Minibinder design against a Weeksellaceae T9SS type A sorting domain-containing protein

Target sequence: MVDETTNNRVSFDNLSWTCYEKLATDDVNMNSAKLVIYPNPVKNHEFIINGVEKNETIQIYNLNGQLVQTIQHVTNNSKVKLNNLPKGIYIVKTKNQSNKIIVN

Starting binder, 75 residues: SFFLHLFYLVAGNPSQEEMSKILEGMSDKQTLVVFELRMMYLKMSKKEKKEAYKDPIGFMKEMLKELKEKLAASN

The two are predicted to dock like this:
Amino acid sequence: MVDETTNNRVSFDNLSWTCYEKLATDDVNMNSAKLVIYPNPVKNHEFIINGVEKNETIQIYNLNGQLVQTIQHVTNNSKVKLNNLPKGIYIVKTKNQSNKIIVN
Amino acid sequence: SFFLHLFYLVAGNPSQEEMSKILEGMSDKQTLVVFELRMMYLKMSKKEKKEAYKDPIGFMKEMLKELKEKLAASN
Repeated sequence: MVDETTNNRVSFDNLSWTCYEKLATDDVNMNSAKLVIYPNPVKNHEFIINGVEKNETIQIYNLNGQLVQTIQHVTNNSKVKLNNLPKGIYIVKTKNQSNKIIVN
Repeated sequence: SFFLHLFYLVAGNPSQEEMSKILEGMSDKQTLVVFELRMMYLKMSKKEKKEAYKDPIGFMKEMLKELKEKLAASN
């Protein structure tokens, strides 16, 4: 049974995360090294992206795993316009990579 | 414990706002791991999800192993 609830009644212990993160997630080889997105946090509901394949389709997900936007025909150093998304953390996925963006 | 907190983020269905607050102070790698595990969990059958609640820690360790294998195969 998960002891934690959705109400933030128990804050995460940052020290516990640091210790366990090194043991549990350090072995995970995330392939996100070349997907560059700026500015982050996003400004004016848009960002510039680098590290995509030519003419790539990218997808924006919320943290619940729901697809919130698809953008087609993306090229390196091009401007990507976001829908008017609620503030929060979103994931930009390409074919081979993912990265986090922050919408204020 | 870490694995129980991870299980909550992956299987416990927190709101987008709660997820954002918890992950806000964490690295991009940590956020991406949580997201990928959640995507894997959401694709699971109802039966598999029920089995996860019987052993949340063992389940999360197996999911991390699967994620590592998935990422190694995509290189």

One side of the site comprises the target's Trp17, a helical stretch from Tyr20 to Asp27, and loop residues Val28 and Met30. The other comprises strands bearing Tyr61, Ile89, Ile91, Lys93 and Lys100, along with the Asn62 to Gly65 loop. Binder helix 3 reaches across both, assisted by helices 1, 2 and 5.

All structures and binding outcomes here are computed predictions, not measurements. Each variant is built on and compared with the working design, the best one so far. Mutations are always in the binder.

Variant 1. E18Y replaces a helix 2 glutamate that has no lasting contact with the target. The predicted effect is neutral, and the starting binder remains the working design. Tyr18 only grazes the target's Phe12, probably too lightly for its ring to contribute.

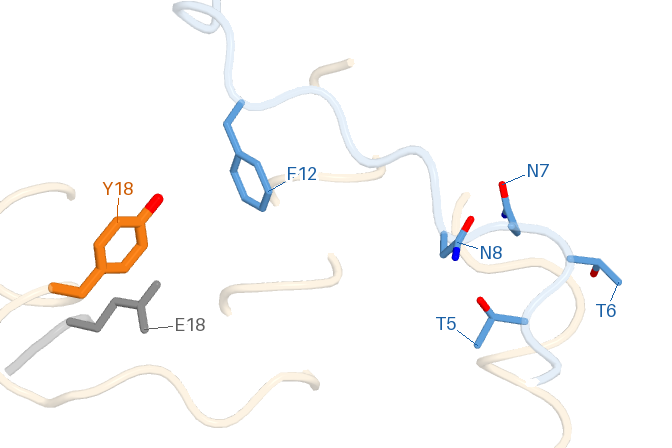
E18Y near target Phe12, with the old side chain in gray, the new one in orange and target residues in blue. Here and below, any dashes link polar atoms that lie close in one sampled model; the description keeps to bonds found in a majority of the models.

Variant 2. K29H changes a helix 3 lysine that hydrogen bonds to the target backbone at Thr25, Asp26 and Val28 and rests against Val28 and Met30. The variant comes out level in the prediction and is not kept. His29 retains the Val28 bond and the Met30 contact, suggesting that the other two bonds are dispensable here.

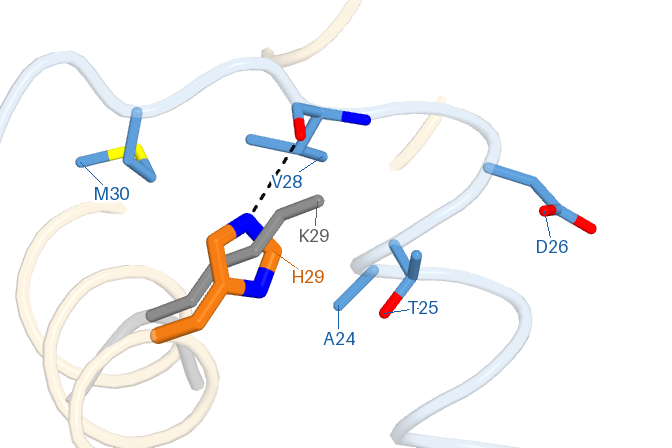
K29H with target Thr25, Asp26, Val28 and Met30.

Variant 3. L4P alters the start of helix 1, where the leucine makes no consistent target contact. The predicted effect is positive, and this becomes the working design. The binder repositions, Pro4 meets the target's Thr18, and binder Leu6 gains a backbone hydrogen bond and packing with the target's Glu21. Proline fits well in the first turn of a helix and may steady this end against the target.

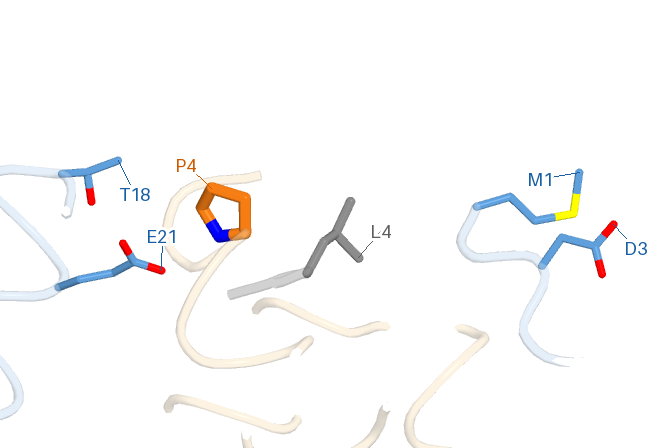
L4P with target Thr18 and Glu21.

Variant 4. L9M changes a helix 1 leucine lying against the target's Trp17, and N75Q changes the last residue, which brushes the target's Asn31. The pair comes out ahead in the prediction, and both are carried forward. Each new residue has the same partner as before. Flexible methionine may fit the indole ring better, but the contacts neither explain the gain nor assign it to one mutation.

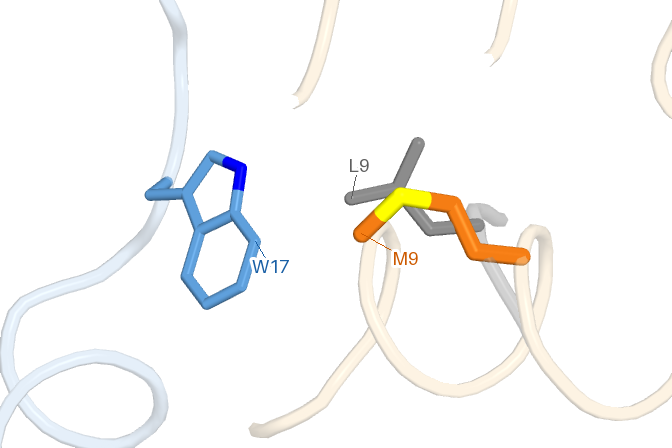
L9M beside target Trp17.

Variant 5. M19R puts a charge in helix 2, where methionine sits against the target's Leu63. The predicted effect is negative, so it is set aside. Arg19 still touches Leu63 and adds a hydrogen bond to the target's Asn64. However, the binder shifts, losing bonds from its Leu6, Pro14 and Gln30 to the target's Glu21, Asn64 and Asp26, respectively. Those losses plausibly outweigh the new bond.

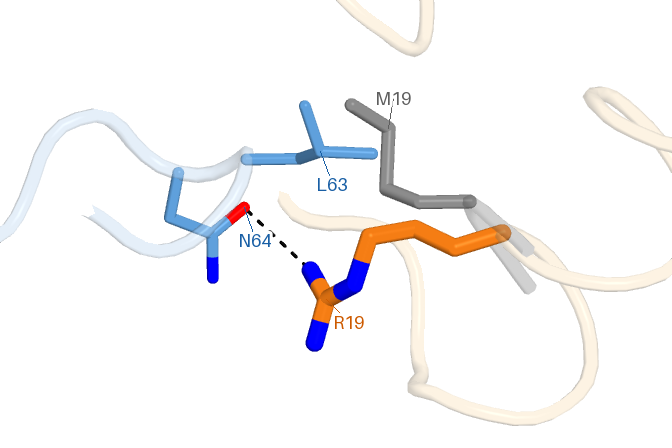
M19R near target Leu63 and Asn64, with the old binder overlaid on the new pose.

Variant 6. L6V shortens a helix 1 leucine that touches the target's Glu21 and Thr25. L32M changes a helix 3 leucine nestled among the target's Met30, Ile91, Ser98 and Asn99. This variant falls far behind in the prediction and is dropped. Met32 keeps those neighbors and adds Lys100, but Val6 loses contact and the binder moves. Valine's shorter reach and poorer helix propensity are plausible causes, though Met32 may share responsibility.

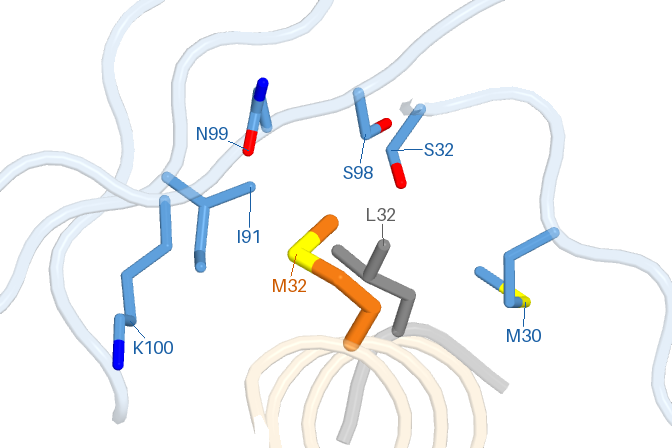
L32M among target Met30, Ile91, Ser98, Asn99 and Lys100.

Variant 7. P14L replaces a loop proline whose backbone hydrogen bonds to the target's Asn64, while M19R again replaces the methionine on the target's Leu63. Together they have a positive predicted effect, and both enter the working design. Leu14 keeps the backbone bond, Arg19 also bonds to Asn64, and binder Gln16 and Ser20 gain contacts with the target's Leu63, Tyr90 and Gly88. Only P14L separates this from variant 5, so a less rigid loop may help accommodate the arginine. Leu14 without Arg19 is untested.

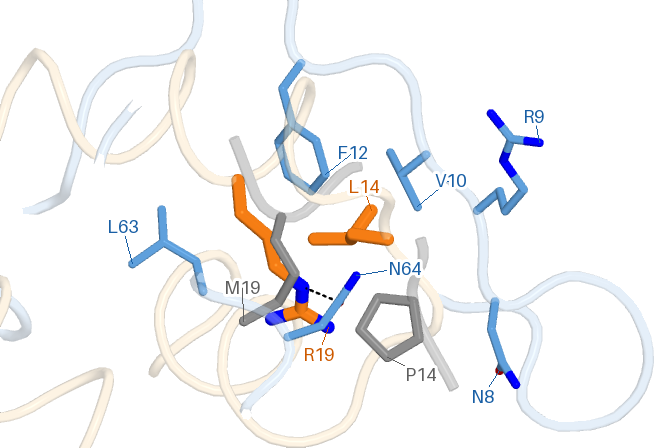
P14L and M19R with target Phe12, Leu63 and Asn64.

Variant 8. E36M removes a helix 3 glutamate that touches the target's Met30 and forms a salt bridge with its Lys93. M39F enlarges a nearby methionine lying on the target's Tyr61 and Gly65. The combination comes out behind in the prediction and is not adopted. Met36 keeps only Met30, Phe39 keeps only Tyr61, and the pose changes. The lost charge pair, the stiffer ring or both could be responsible.

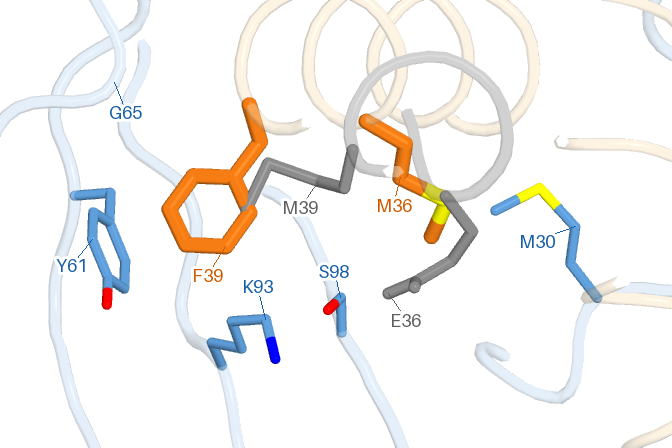
E36M and M39F with target Met30, Tyr61, Gly65 and Lys93.

Variant 9. L23V trims a helix 2 leucine spanning the target's Trp17 and Leu63, and L42Y enlarges a helix 3 leucine that skims the target's Asn64 and Gly65. The predicted effect is negative, and neither is kept. Val23 trades Trp17 for Ile89, while Tyr42 reaches the target's Gln66. Valine may be too short to link both sides of the site, though its effect is not isolated.

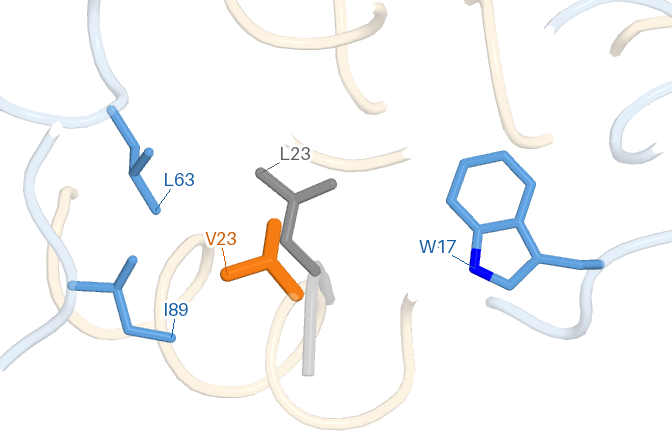
L23V with target Trp17, Leu63 and Ile89.

Variant 10. D28Y replaces the helix 3 aspartate that forms a salt bridge with the target's Lys100. It comes out behind in the prediction, leaving the working design unchanged. Tyr28 lies against the target's Asn99 and Lys100 and hydrogen bonds to its Asn40. These added contacts apparently do not make up for the lost charge pair.

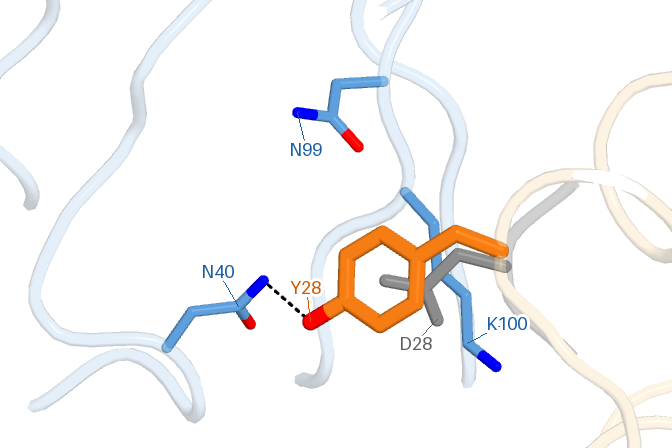
D28Y with target Asn40, Asn99 and Lys100.

Variant 11. F3A removes a ring resting on the target's Glu21 and Ala24, and F35M removes a helix 3 ring set against the target's Tyr61, Ile91 and Lys93. The predicted effect is negative, so both phenylalanines stay. Ala3 has no lasting contact, and Met35 touches Leu63 and Ile91 but leaves Tyr61 and Lys93. Reduced packing at either position could account for the result.

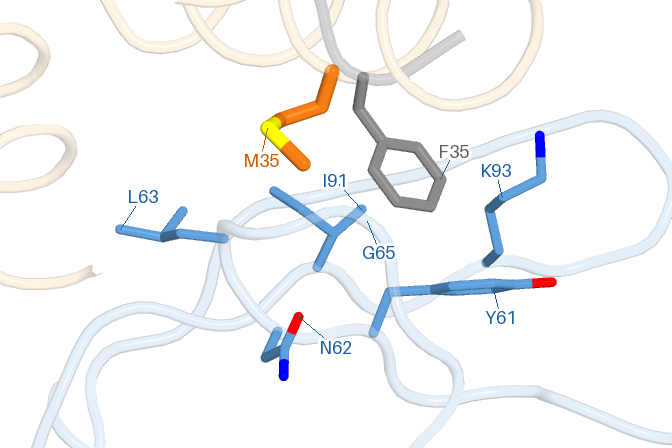
F35M with target Tyr61, Leu63, Ile91 and Lys93.

Variant 12. L64I changes a helix 5 leucine in light contact with the target's Ala24 and Val28. The prediction is essentially unchanged, and the leucine is retained. Ile64 makes the same glancing contacts, so branching probably matters little at this edge.

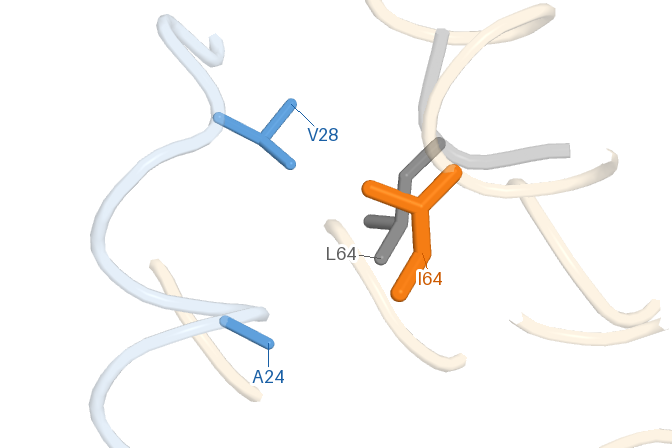
L64I near target Ala24 and Val28.

Variant 13. L14W enlarges the loop residue whose backbone bonds to the target's Asn64, while F35S shrinks the residue covering the target's Tyr61, Ile91 and Lys93. The pair comes out behind in the prediction and is discarded. Trp14 only brushes Asn64, and Ser35 reaches Ile91 alone. A small polar side chain likely leaves this hydrophobic patch underfilled, although the tryptophan may also contribute.

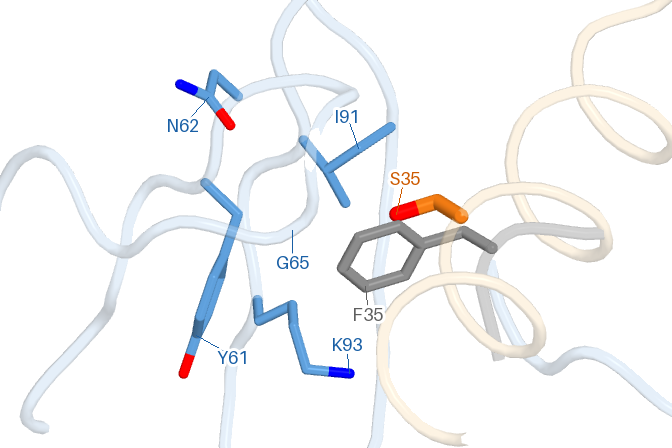
F35S with target Tyr61, Ile91 and Lys93.

Variant 14. D28E lengthens the acid paired with the target's Lys100, and R38M replaces a helix 3 arginine that hydrogen bonds to the backbone of the target's Asn64. The predicted effect is strongly negative, and neither is carried forward. Glu28 touches Lys100 without forming a salt bridge, so reach seems to matter as well as charge. Met38 lies against Leu63 and Asn64 but cannot replace arginine's hydrogen bond. The two losses cannot be weighed separately.

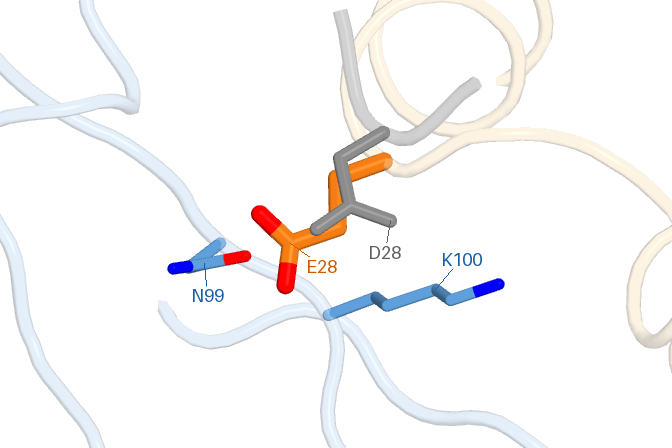
D28E beside target Asn99 and Lys100.

Variant 15. F3L changes the ring on the target's Glu21 and Ala24, while E36R reverses the charge paired with the target's Lys93. This variant ends up behind in the prediction and is not kept. Leu3 loses contact, Arg36 just grazes the target's Met30, and the binder shifts. Repulsion from Lys93 is plausible, but so is a cost from the missing ring.

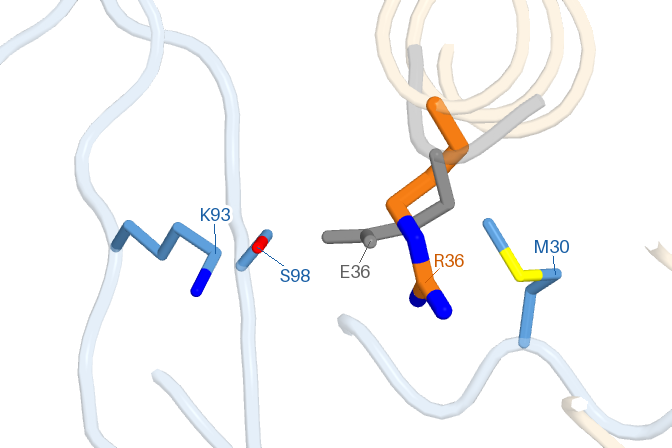
E36R with target Met30 and Lys93.

Variant 16. Y8D replaces a helix 1 tyrosine with no regular target contact, and L14I changes the loop leucine bonded through its backbone to the target's Asn64. The prediction puts the pair far behind, and it is dropped. Neither new residue holds a contact, and binder Gln16 loses its hold on the target's Asn62 and Leu63. Isoleucine's branching may distort the loop, or aspartate may destabilize helix 1.

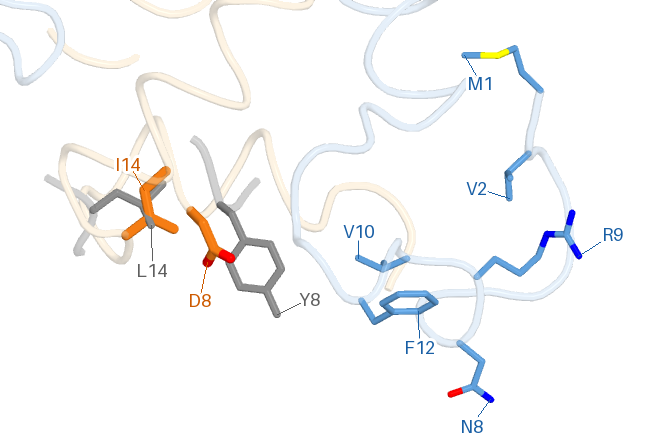
Y8D and L14I near target Val2, Val10 and Phe12.

Variant 17. Y8R puts a positive charge in place of the same uninvolved tyrosine. The predicted effect is negligible, so the working design stands. Arg8 also makes no lasting contact, suggesting the ring is unnecessary. The bond from binder Leu14 to the target's Asn64 disappears here too, so its loss alone is unlikely to explain other setbacks.

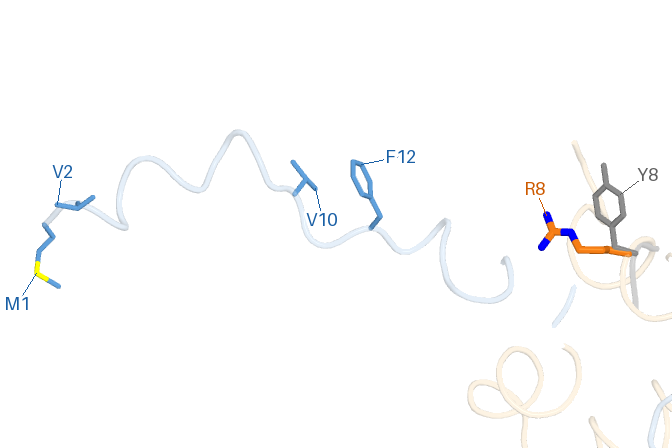
Y8R near target Met1, Val2, Val10 and Phe12.

Variant 18. Q30L replaces a helix 3 glutamine that touches the target's Thr25 and hydrogen bonds to its Asp26 and the Lys22 backbone. L42P replaces the leucine skimming the target's Asn64 and Gly65. The predicted effect is negative, and both are left out. Leu30 turns to the target's Trp17 and Glu21, giving up the bonds, while Pro42 loses contact. Proline this far into a helix may also disrupt it.

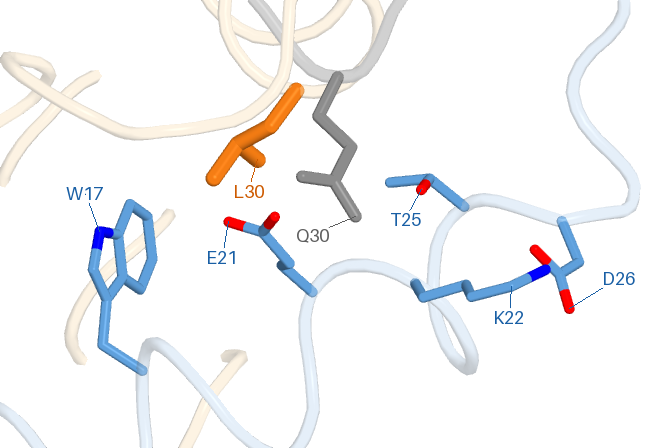
Q30L with target Trp17, Glu21, Lys22, Thr25 and Asp26.

Variant 19. K29Y replaces the lysine bonded to the target backbone at Asp26 and Val28, and F35Q replaces the ring on the target's Tyr61, Ile91 and Lys93. The variant comes out far behind in the prediction and is not adopted. Tyr29 keeps the Val28 bond, while Gln35 bonds to the target's Asn62 backbone but leaves Tyr61 and Lys93, and the binder moves. Since histidine is tolerated at 29, the lost phenylalanine is the likelier cause, though tyrosine's bulk may matter.

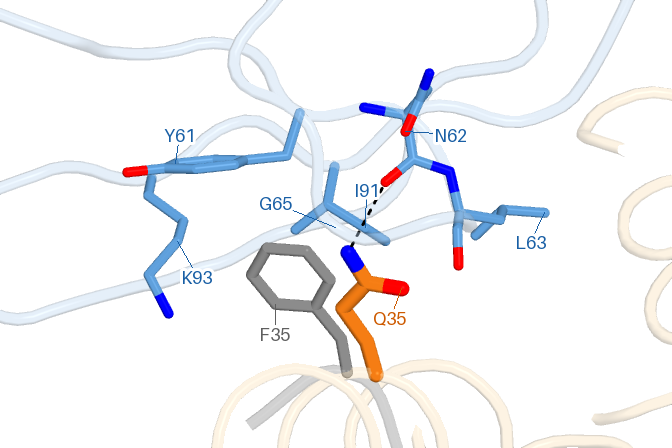
F35Q with target Tyr61, Asn62, Leu63, Ile91 and Lys93.

The best design overall is variant 7, which carries L4P, L9M, P14L, M19R and N75Q. It comes out far ahead of the starting binder in the prediction, and its interface is modeled with confidence.

Final binder: SFFPHLFYMVAGNLSQEERSKILEGMSDKQTLVVFELRMMYLKMSKKEKKEAYKDPIGFMKEMLKELKEKLAASQ

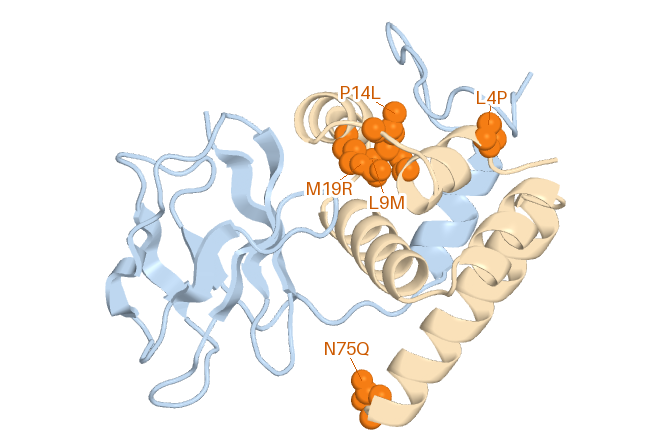
The final complex, with the target in pale blue, the binder in pale orange and side chains that differ from the start as orange spheres.

The predictions favor keeping the hydrophobic face of binder helix 3: Leu32 and Val33 around the target's Met30, and Phe35 and Met39 on its Tyr61, with Phe35 also covering Ile91. Around these, they favor acids at binder positions 28 (preferably aspartate) and 36 for the target's Lys100 and Lys93, and hydrogen bonding side chains at 30 and 38 for its Asp26 and Asn64. Of these preferences, only Asp28 is tested by a single mutation.

The predicted gains come from outside that helix: proline at binder position 4, Met9 together with Gln75, and Leu14 together with Arg19. The predictions also lean toward keeping binder Phe3 and Leu6 against the target's Glu21 region, and Leu23 between its Trp17 and Leu63. Binder positions 8, 18, 29 and 64 each tolerate a substitution without benefit. They disfavor Arg19 while Pro14 remains, and variants that give up a salt bridge to either target lysine, shrink the hydrophobic contacts or put proline late in helix 3.